Client: The target is ExbD, a bacterial biopolymer transport protein, with this sequence: MTSSFVRESGVEVNRPTAAHAVSQKQAGIFVAITAANDIYIDKRQVDVERVQATLEHLLLDQPDASLVIQADEHAFNGTVVKVMDAAKGAGVKNIALAAEKP

The starting nanobody, numbered sequentially along its chain, is: QVQLVESGGGLVQAGDSLRLSCAASGRSLRFYDLGWFRQAPGKERERVASISAFGGSTDYADSVKGRFTISRDNAKRTLYLQMNTLKPEDTAVYYCAAEDRIGKDYWGQGTQVTVSS

Modelled complex:
Amino acid sequence: MTSSFVRESGVEVNRPTAAHAVSQKQAGIFVAITAANDIYIDKRQVDVERVQATLEHLLLDQPDASLVIQADEHAFNGTVVKVMDAAKGAGVKNIALAAEKP
Amino acid sequence: QVQLVESGGGLVQAGDSLRLSCAASGRSLRFYDLGWFRQAPGKERERVASISAFGGSTDYADSVKGRFTISRDNAKRTLYLQMNTLKPEDTAVYYCAAEDRIGKDYWGQGTQVTVSS
């Protein structure tokens, strides 16, 4: 089965109002970190040393993208920090760590 | 693993509306890209609609644009497909699918939709 569900295109940061907040231009990138500390970006495994370059490339298409890191509860804190550092180095302006397990 | 169960299929007449539901168990749908697929007899399975985990961005096959609407309710762990102005060509088994952030796919068993003229 080839993956053709959706293209990652946007994340609305939680700002609900009576008028129902609508993401106008927000784009988002998921980074998953597994229990084995494997890193996935755009559903493909990425070596930790290549995370910054991968995110720089994605930001060319979506320069204001937010990043959501979904880390397994058993992932090493060091791996999470390395991904956060790489995202900052790539120029990601908003980084969120997801609380829920994968 | 997430488990998916479709419901809401049935026999309807052309021009009718129908809403399919897909209930998830085992995991929250929040971080899954979700989609509806269909397969008519003798044809390949085709994507009908998809909705991203991120922002809820949607995409539709040309044959259903303007008639079908995909939506999700993460609190109820449910994916929906609202099908309006049904045509006999929409007759198929409809499948709910989820893709996690590492690219693994999960499928429901399917629900039959039959549209008579």

Where does it sit?

Consultant: It covers the target's N-terminal loop around F5, a strand surface including F30, V68 and Q70, nearby K43, and the tail from E100 to P102. All structures and outcomes here come from computer prediction, not experiment. Each design is compared with the template, the best so far.

Client: Take S52→F in CDR2 and D105→Q in CDR3. S52 grazes target V6 and R7, while D105 lies against target F5.

Consultant: This ranks higher and becomes the template. The pose shifts: F52 packs against target F5 and V6, while Q105 contacts T2 and F5 and hydrogen-bonds to the S3 backbone. Binder F37, R45 and R47 also gain contacts there, so the pair probably secures that loop.

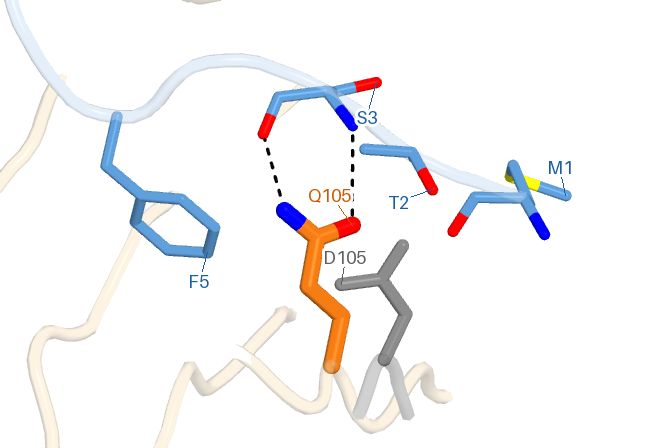
D105→Q near target T2, S3 and F5, with the old side chain gray, the new one orange and the target blue. Throughout, dashed lines are the polar contacts of just the one model drawn; the text counts only contacts that most of the models share.

Client: What about F54→Y with R101→N? F54 touches target A27, G28, F30 and V68; R101 rests on F30, near the like charge of K43.

Consultant: The design ranks lower. Both new residues hydrogen-bond to target Q70, but Y54 keeps only F30 of its old partners, and N101 leaves that ring. The new bonds may not repay the lost packing.

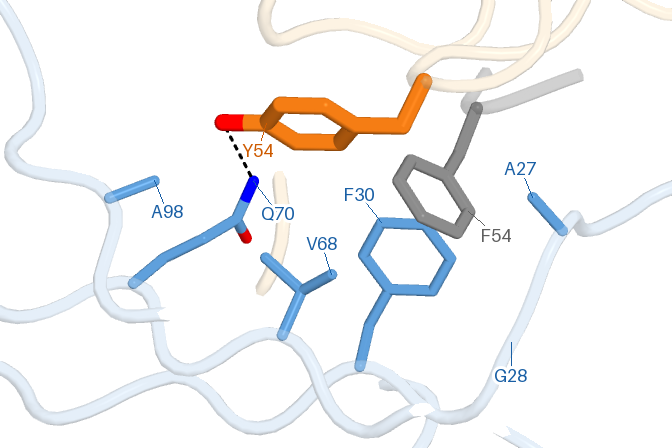
F54→Y beside target F30, V68 and Q70.

Client: And F31→N with S57→Q? In CDR1, F31 packs against target F30, Q70, A98 and E100; S57 has no stable partner.

Consultant: They are predicted to be strongly deleterious, leaving no reliable pose. Losing the well-packed ring is the likelier cause, though the changes aren't separated.

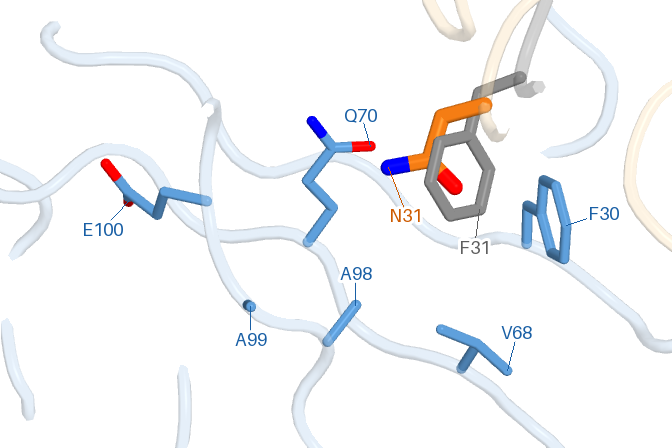
F31→N among target F30, Q70, A98 and E100.

Client: E99 in CDR3 touches target F5 and forms a salt bridge with K43. How does E99→W fare?

Consultant: It ranks lower. Tryptophan only brushes K43, the pose moves, and binder F37 and R45 lose contacts with the N-terminal loop. The charge pair probably helps position the nanobody.

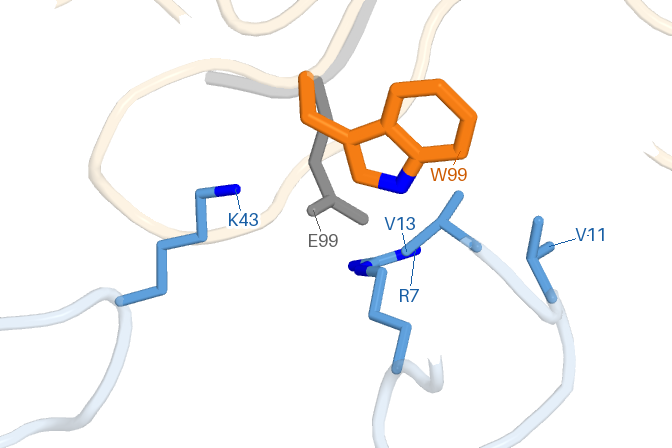
E99→W near target R7 and K43, with the old binder overlaid on the new pose.

Client: Suppose F52→V replaces the ring lying on target F5 and V6.

Consultant: That is predicted to be deleterious. Valine scarcely reaches V6, the pose shifts, and the contacts gained earlier by binder F37, R45 and R47 disappear. This loop seems to need a larger hydrophobic surface.

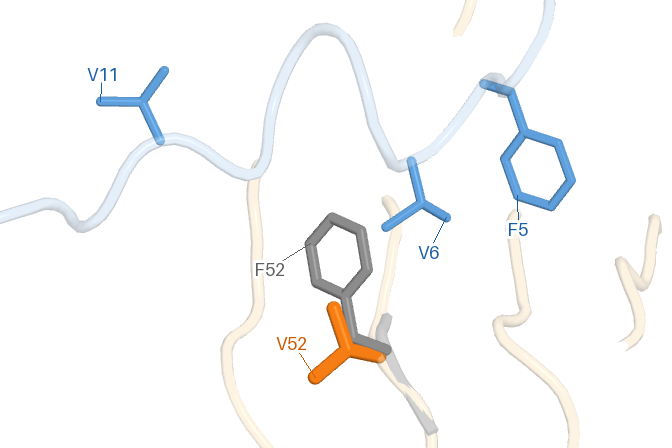
F52→V beside target F5 and V6.

Client: L34 in CDR1 only skims target F5. What does L34→Y do?

Consultant: It ranks lower, and tyrosine gains no hold on F5. Binder R47 picks up target V6, but R45 loses M1 and Y60 loses its backbone bond to R7. Position 34 usually faces the nanobody core, so the effect may be indirect.

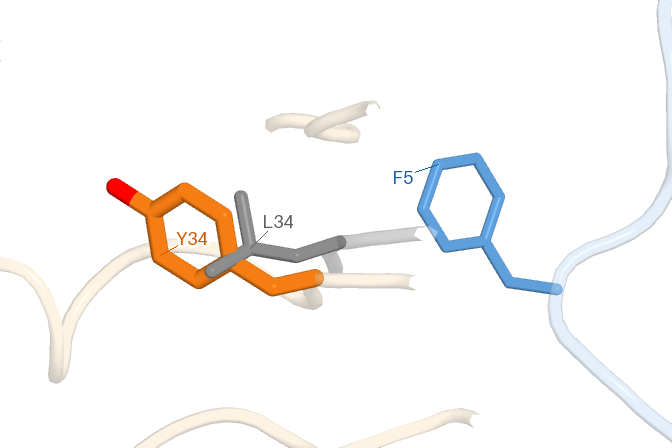
L34→Y near target F5.

Client: Consider D33→L and F52→T. D33 forms a salt bridge with target K43, and F52 covers F5 and V6.

Consultant: The pair ranks far lower, with no dependable pose. Shrinking F52 already costs something alone, and removing a charge partner for K43 may compound it.

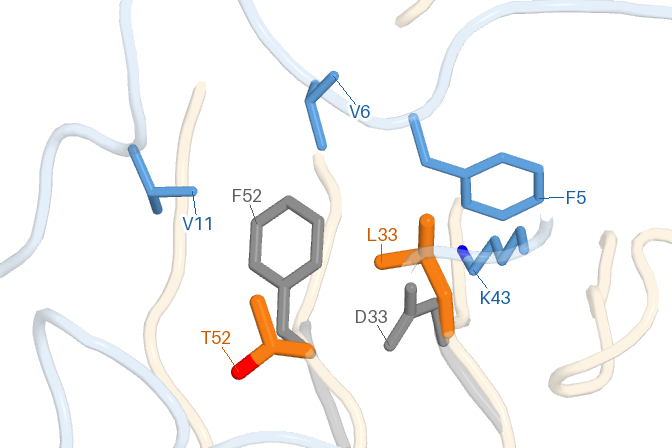
F52→T and D33→L near target F5, V6 and K43, overlaid on the earlier design's pose.

Client: What if R101→G removes the side chain that lies on target F30, close to K43?

Consultant: The prediction is strongly deleterious, and the docking becomes uncertain. Arginine's packing apparently outweighs any repulsion from K43; glycine may also loosen CDR3.

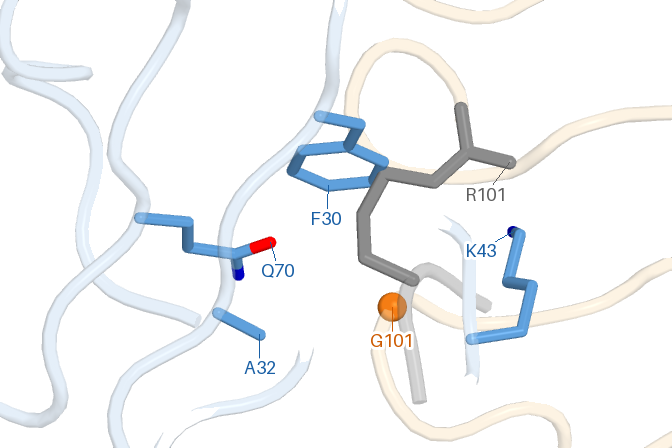
R101→G near target F30 and K43.

Client: How about R101→W there, with R27→Y? R27, in CDR1, touches target P102 and hydrogen-bonds to its backbone.

Consultant: This ranks much lower, without a trustworthy pose. Rigid rings may be poor substitutes for long, flexible arginines, but either change could be responsible.

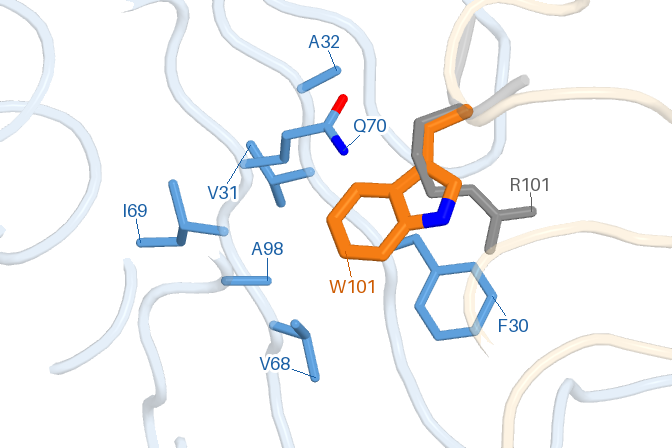
R101→W beside target F30, A32 and Q70.

Client: D100 in CDR3 makes only glancing contact with target K43. What comes of D100→N?

Consultant: It is predicted to be strongly beneficial and gives the new template. N100 itself just grazes target K43 and P102. Elsewhere, binder R27 gains a salt bridge to target E100, F31 reaches V68, and S50 meets F5. Removing the charge may let the loops settle, though its own contacts don't explain the gain.

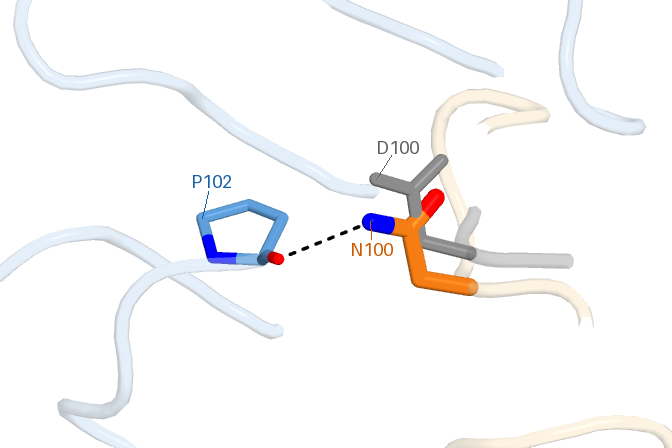
D100→N near target P102.

Client: Binder R27 and R30 both pair with target E100, and R27 also bonds to the K101 and P102 backbone. What of R27→L with R30→S?

Consultant: Together they rank far lower. L27 hardly touches E100, S30 has no lasting contact, and binder F31 loses target F30 and V68. Removing both positive charges probably releases the tail.

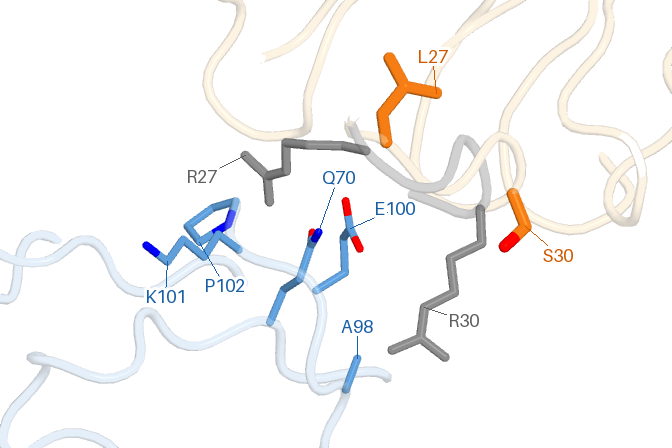
R27→L and R30→S near target E100, K101 and P102.

Client: In CDR2, G55 brushes target A27 and D59 forms a salt bridge with R7. What happens with G55→F and D59→P?

Consultant: They are predicted to be highly deleterious. F55 packs against target A27, G28 and F30, but P59 loses R7, the pose shifts, and binder R47 and S50 lose contacts with F5. Either replacing glycine or inserting proline could distort CDR2.

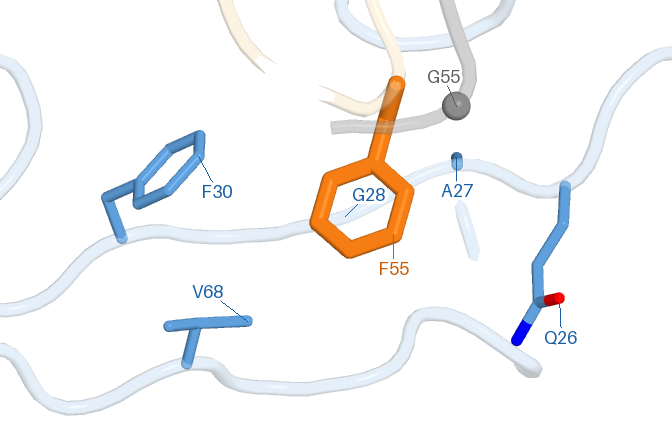
G55→F beside target A27, G28 and F30.

Client: Take R30→Y and F54→T. R30 pairs with target E100; F54 contacts A27, G28, F30 and V68.

Consultant: This ranks higher, and both carry forward in the template. Y30 packs on target F30, T54 retains G28 and F30, and binder R27 still pairs with E100. The new ring may compensate for the one removed, but neither change can be credited alone.

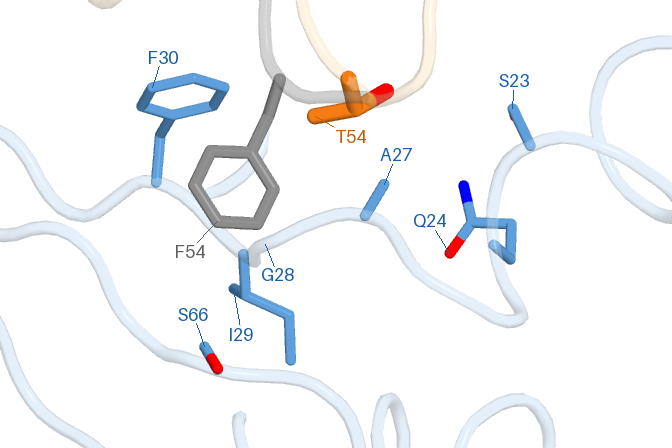
F54→T beside target G28 and F30.

Client: G103 in CDR3 lightly touches target K43. And G103→E?

Consultant: It ranks far lower, and no convincing pose emerges. Despite the nearby positive charge, the loop may need glycine's small size or backbone freedom.

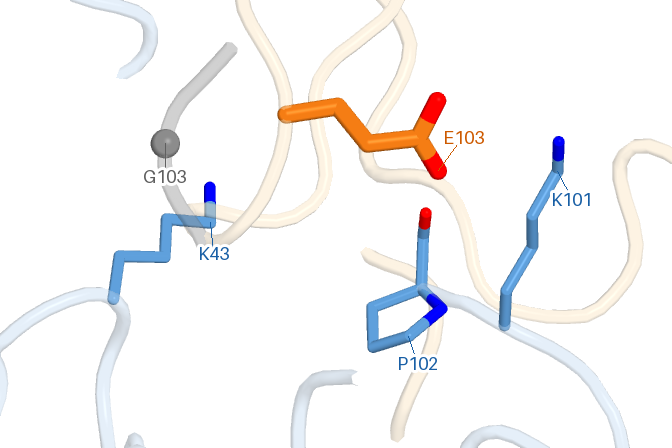
G103→E near target K43 and P102, overlaid on the earlier design's pose.

Client: What about D33→E with S57→T? D33 pairs with target K43, while S57 has no regular contact.

Consultant: The outcome is predicted to be strongly deleterious. E33 keeps the salt bridge and T57 stays free, yet the pose shifts and binder F37, R45 and R47 lose N-terminal contacts. The longer acid may displace the nanobody, though T57 could contribute.

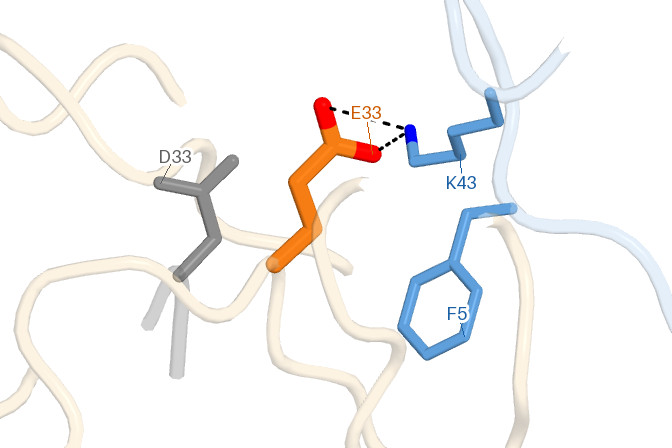
D33→E near target F5 and K43.

Client: G35 in CDR1 skims target F5, and A53 in CDR2 rests on F30. How do G35→V and A53→K fare?

Consultant: Their design ranks much lower. V35 packs on F5 and K53 on F30, but binder Y30 loses F30, and contacts with the target's tail thin out. Larger side chains may crowd these positions.

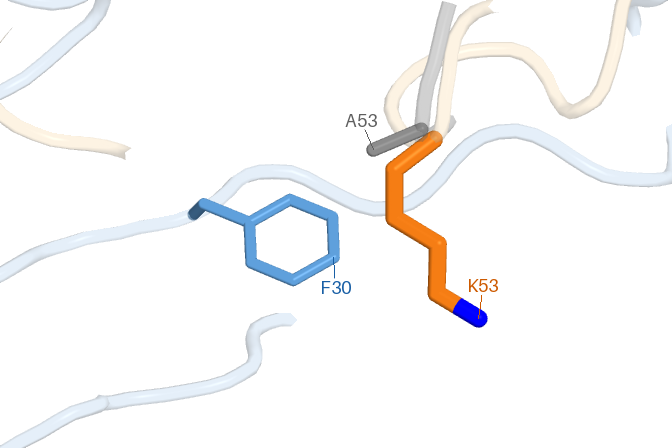
A53→K beside target F30.

Client: R27→E reverses the charge that pairs with target E100, in a residue also bonded to the K101 backbone. What follows?

Consultant: It is predicted to be deleterious. E27 barely reaches either, and binder Q1 and I102 lose target P102. This supports arginine as an anchor for the tail.

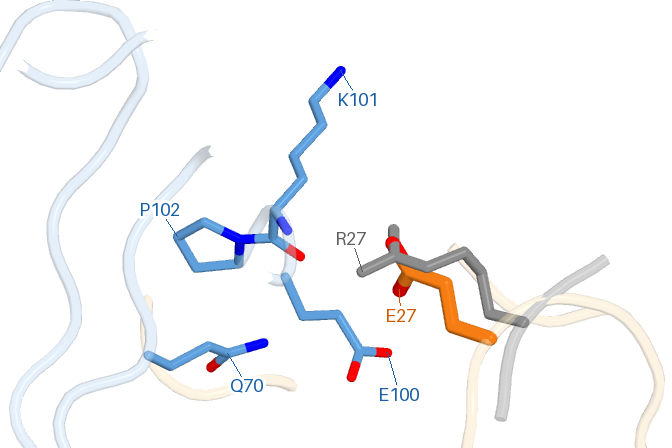
R27→E near target E100, K101 and P102.

Client: And A53→E with I102→V? A53 touches target F30; I102, in CDR3, packs against target Y40 and P102.

Consultant: They rank far lower, leaving the pose unresolved. A charge against the F30 ring could be costly, as could shortening I102.

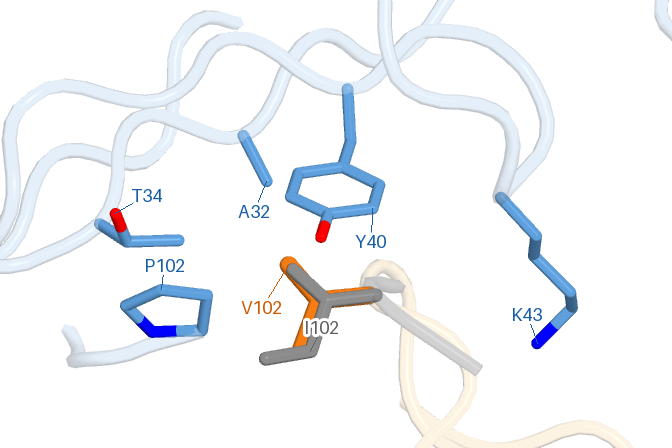
I102→V near target Y40 and P102.

Client: What does S57→A do, given that S57 has no consistent partner?

Consultant: It is predicted to be neutral, so the template stands. A57 just grazes target P16 and H20, suggesting that the serine hydroxyl contributes little.

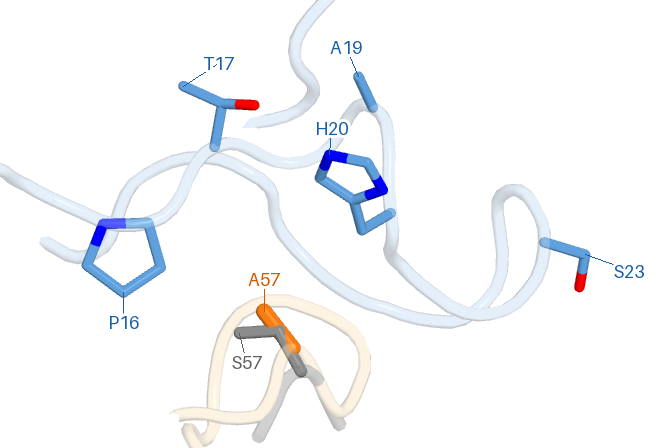
S57→A near target P16 and H20.

Client: Which design is best overall?

Consultant: The one carrying R30→Y, S52→F, F54→T, D100→N and D105→Q. It ranks far higher than the start, with a confidently predicted interface: QVQLVESGGGLVQAGDSLRLSCAASGRSLYFYDLGWFRQAPGKERERVASIFATGGSTDYADSVKGRFTISRDNAKRTLYLQMNTLKPEDTAVYYCAAENRIGKQYWGQGTQVTVSS

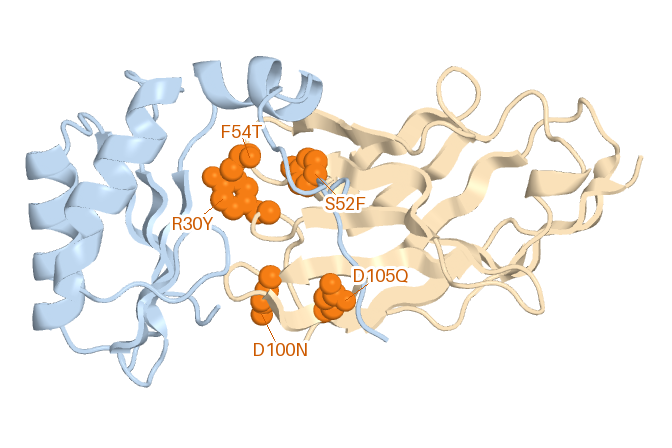
The final complex, with the target pale blue, the binder pale orange and side chains that differ from the start as orange spheres.

Client: So what does this target want from a binder?

Consultant: The predictions favor a large hydrophobic ring at binder 52 against target F5 and V6, supported by F37, R45, R47 and Q105 along that loop. They favor surrounding target F30 with binder Y30, F31, small A53, T54 and the long R101 side chain, although several of these are only judged in pairs.

Target K43 is best met by binder D33 and E99, and the target's tail by R27 and I102, with neutral asparagine preferred over aspartate at binder 100. The predictions discourage bulk at binder 34, replacing G103 with an acid, and removing R101's side chain. Paired changes also caution against enlarging positions 33, 35, 53 and 55, since a new local contact can come with losses across the interface.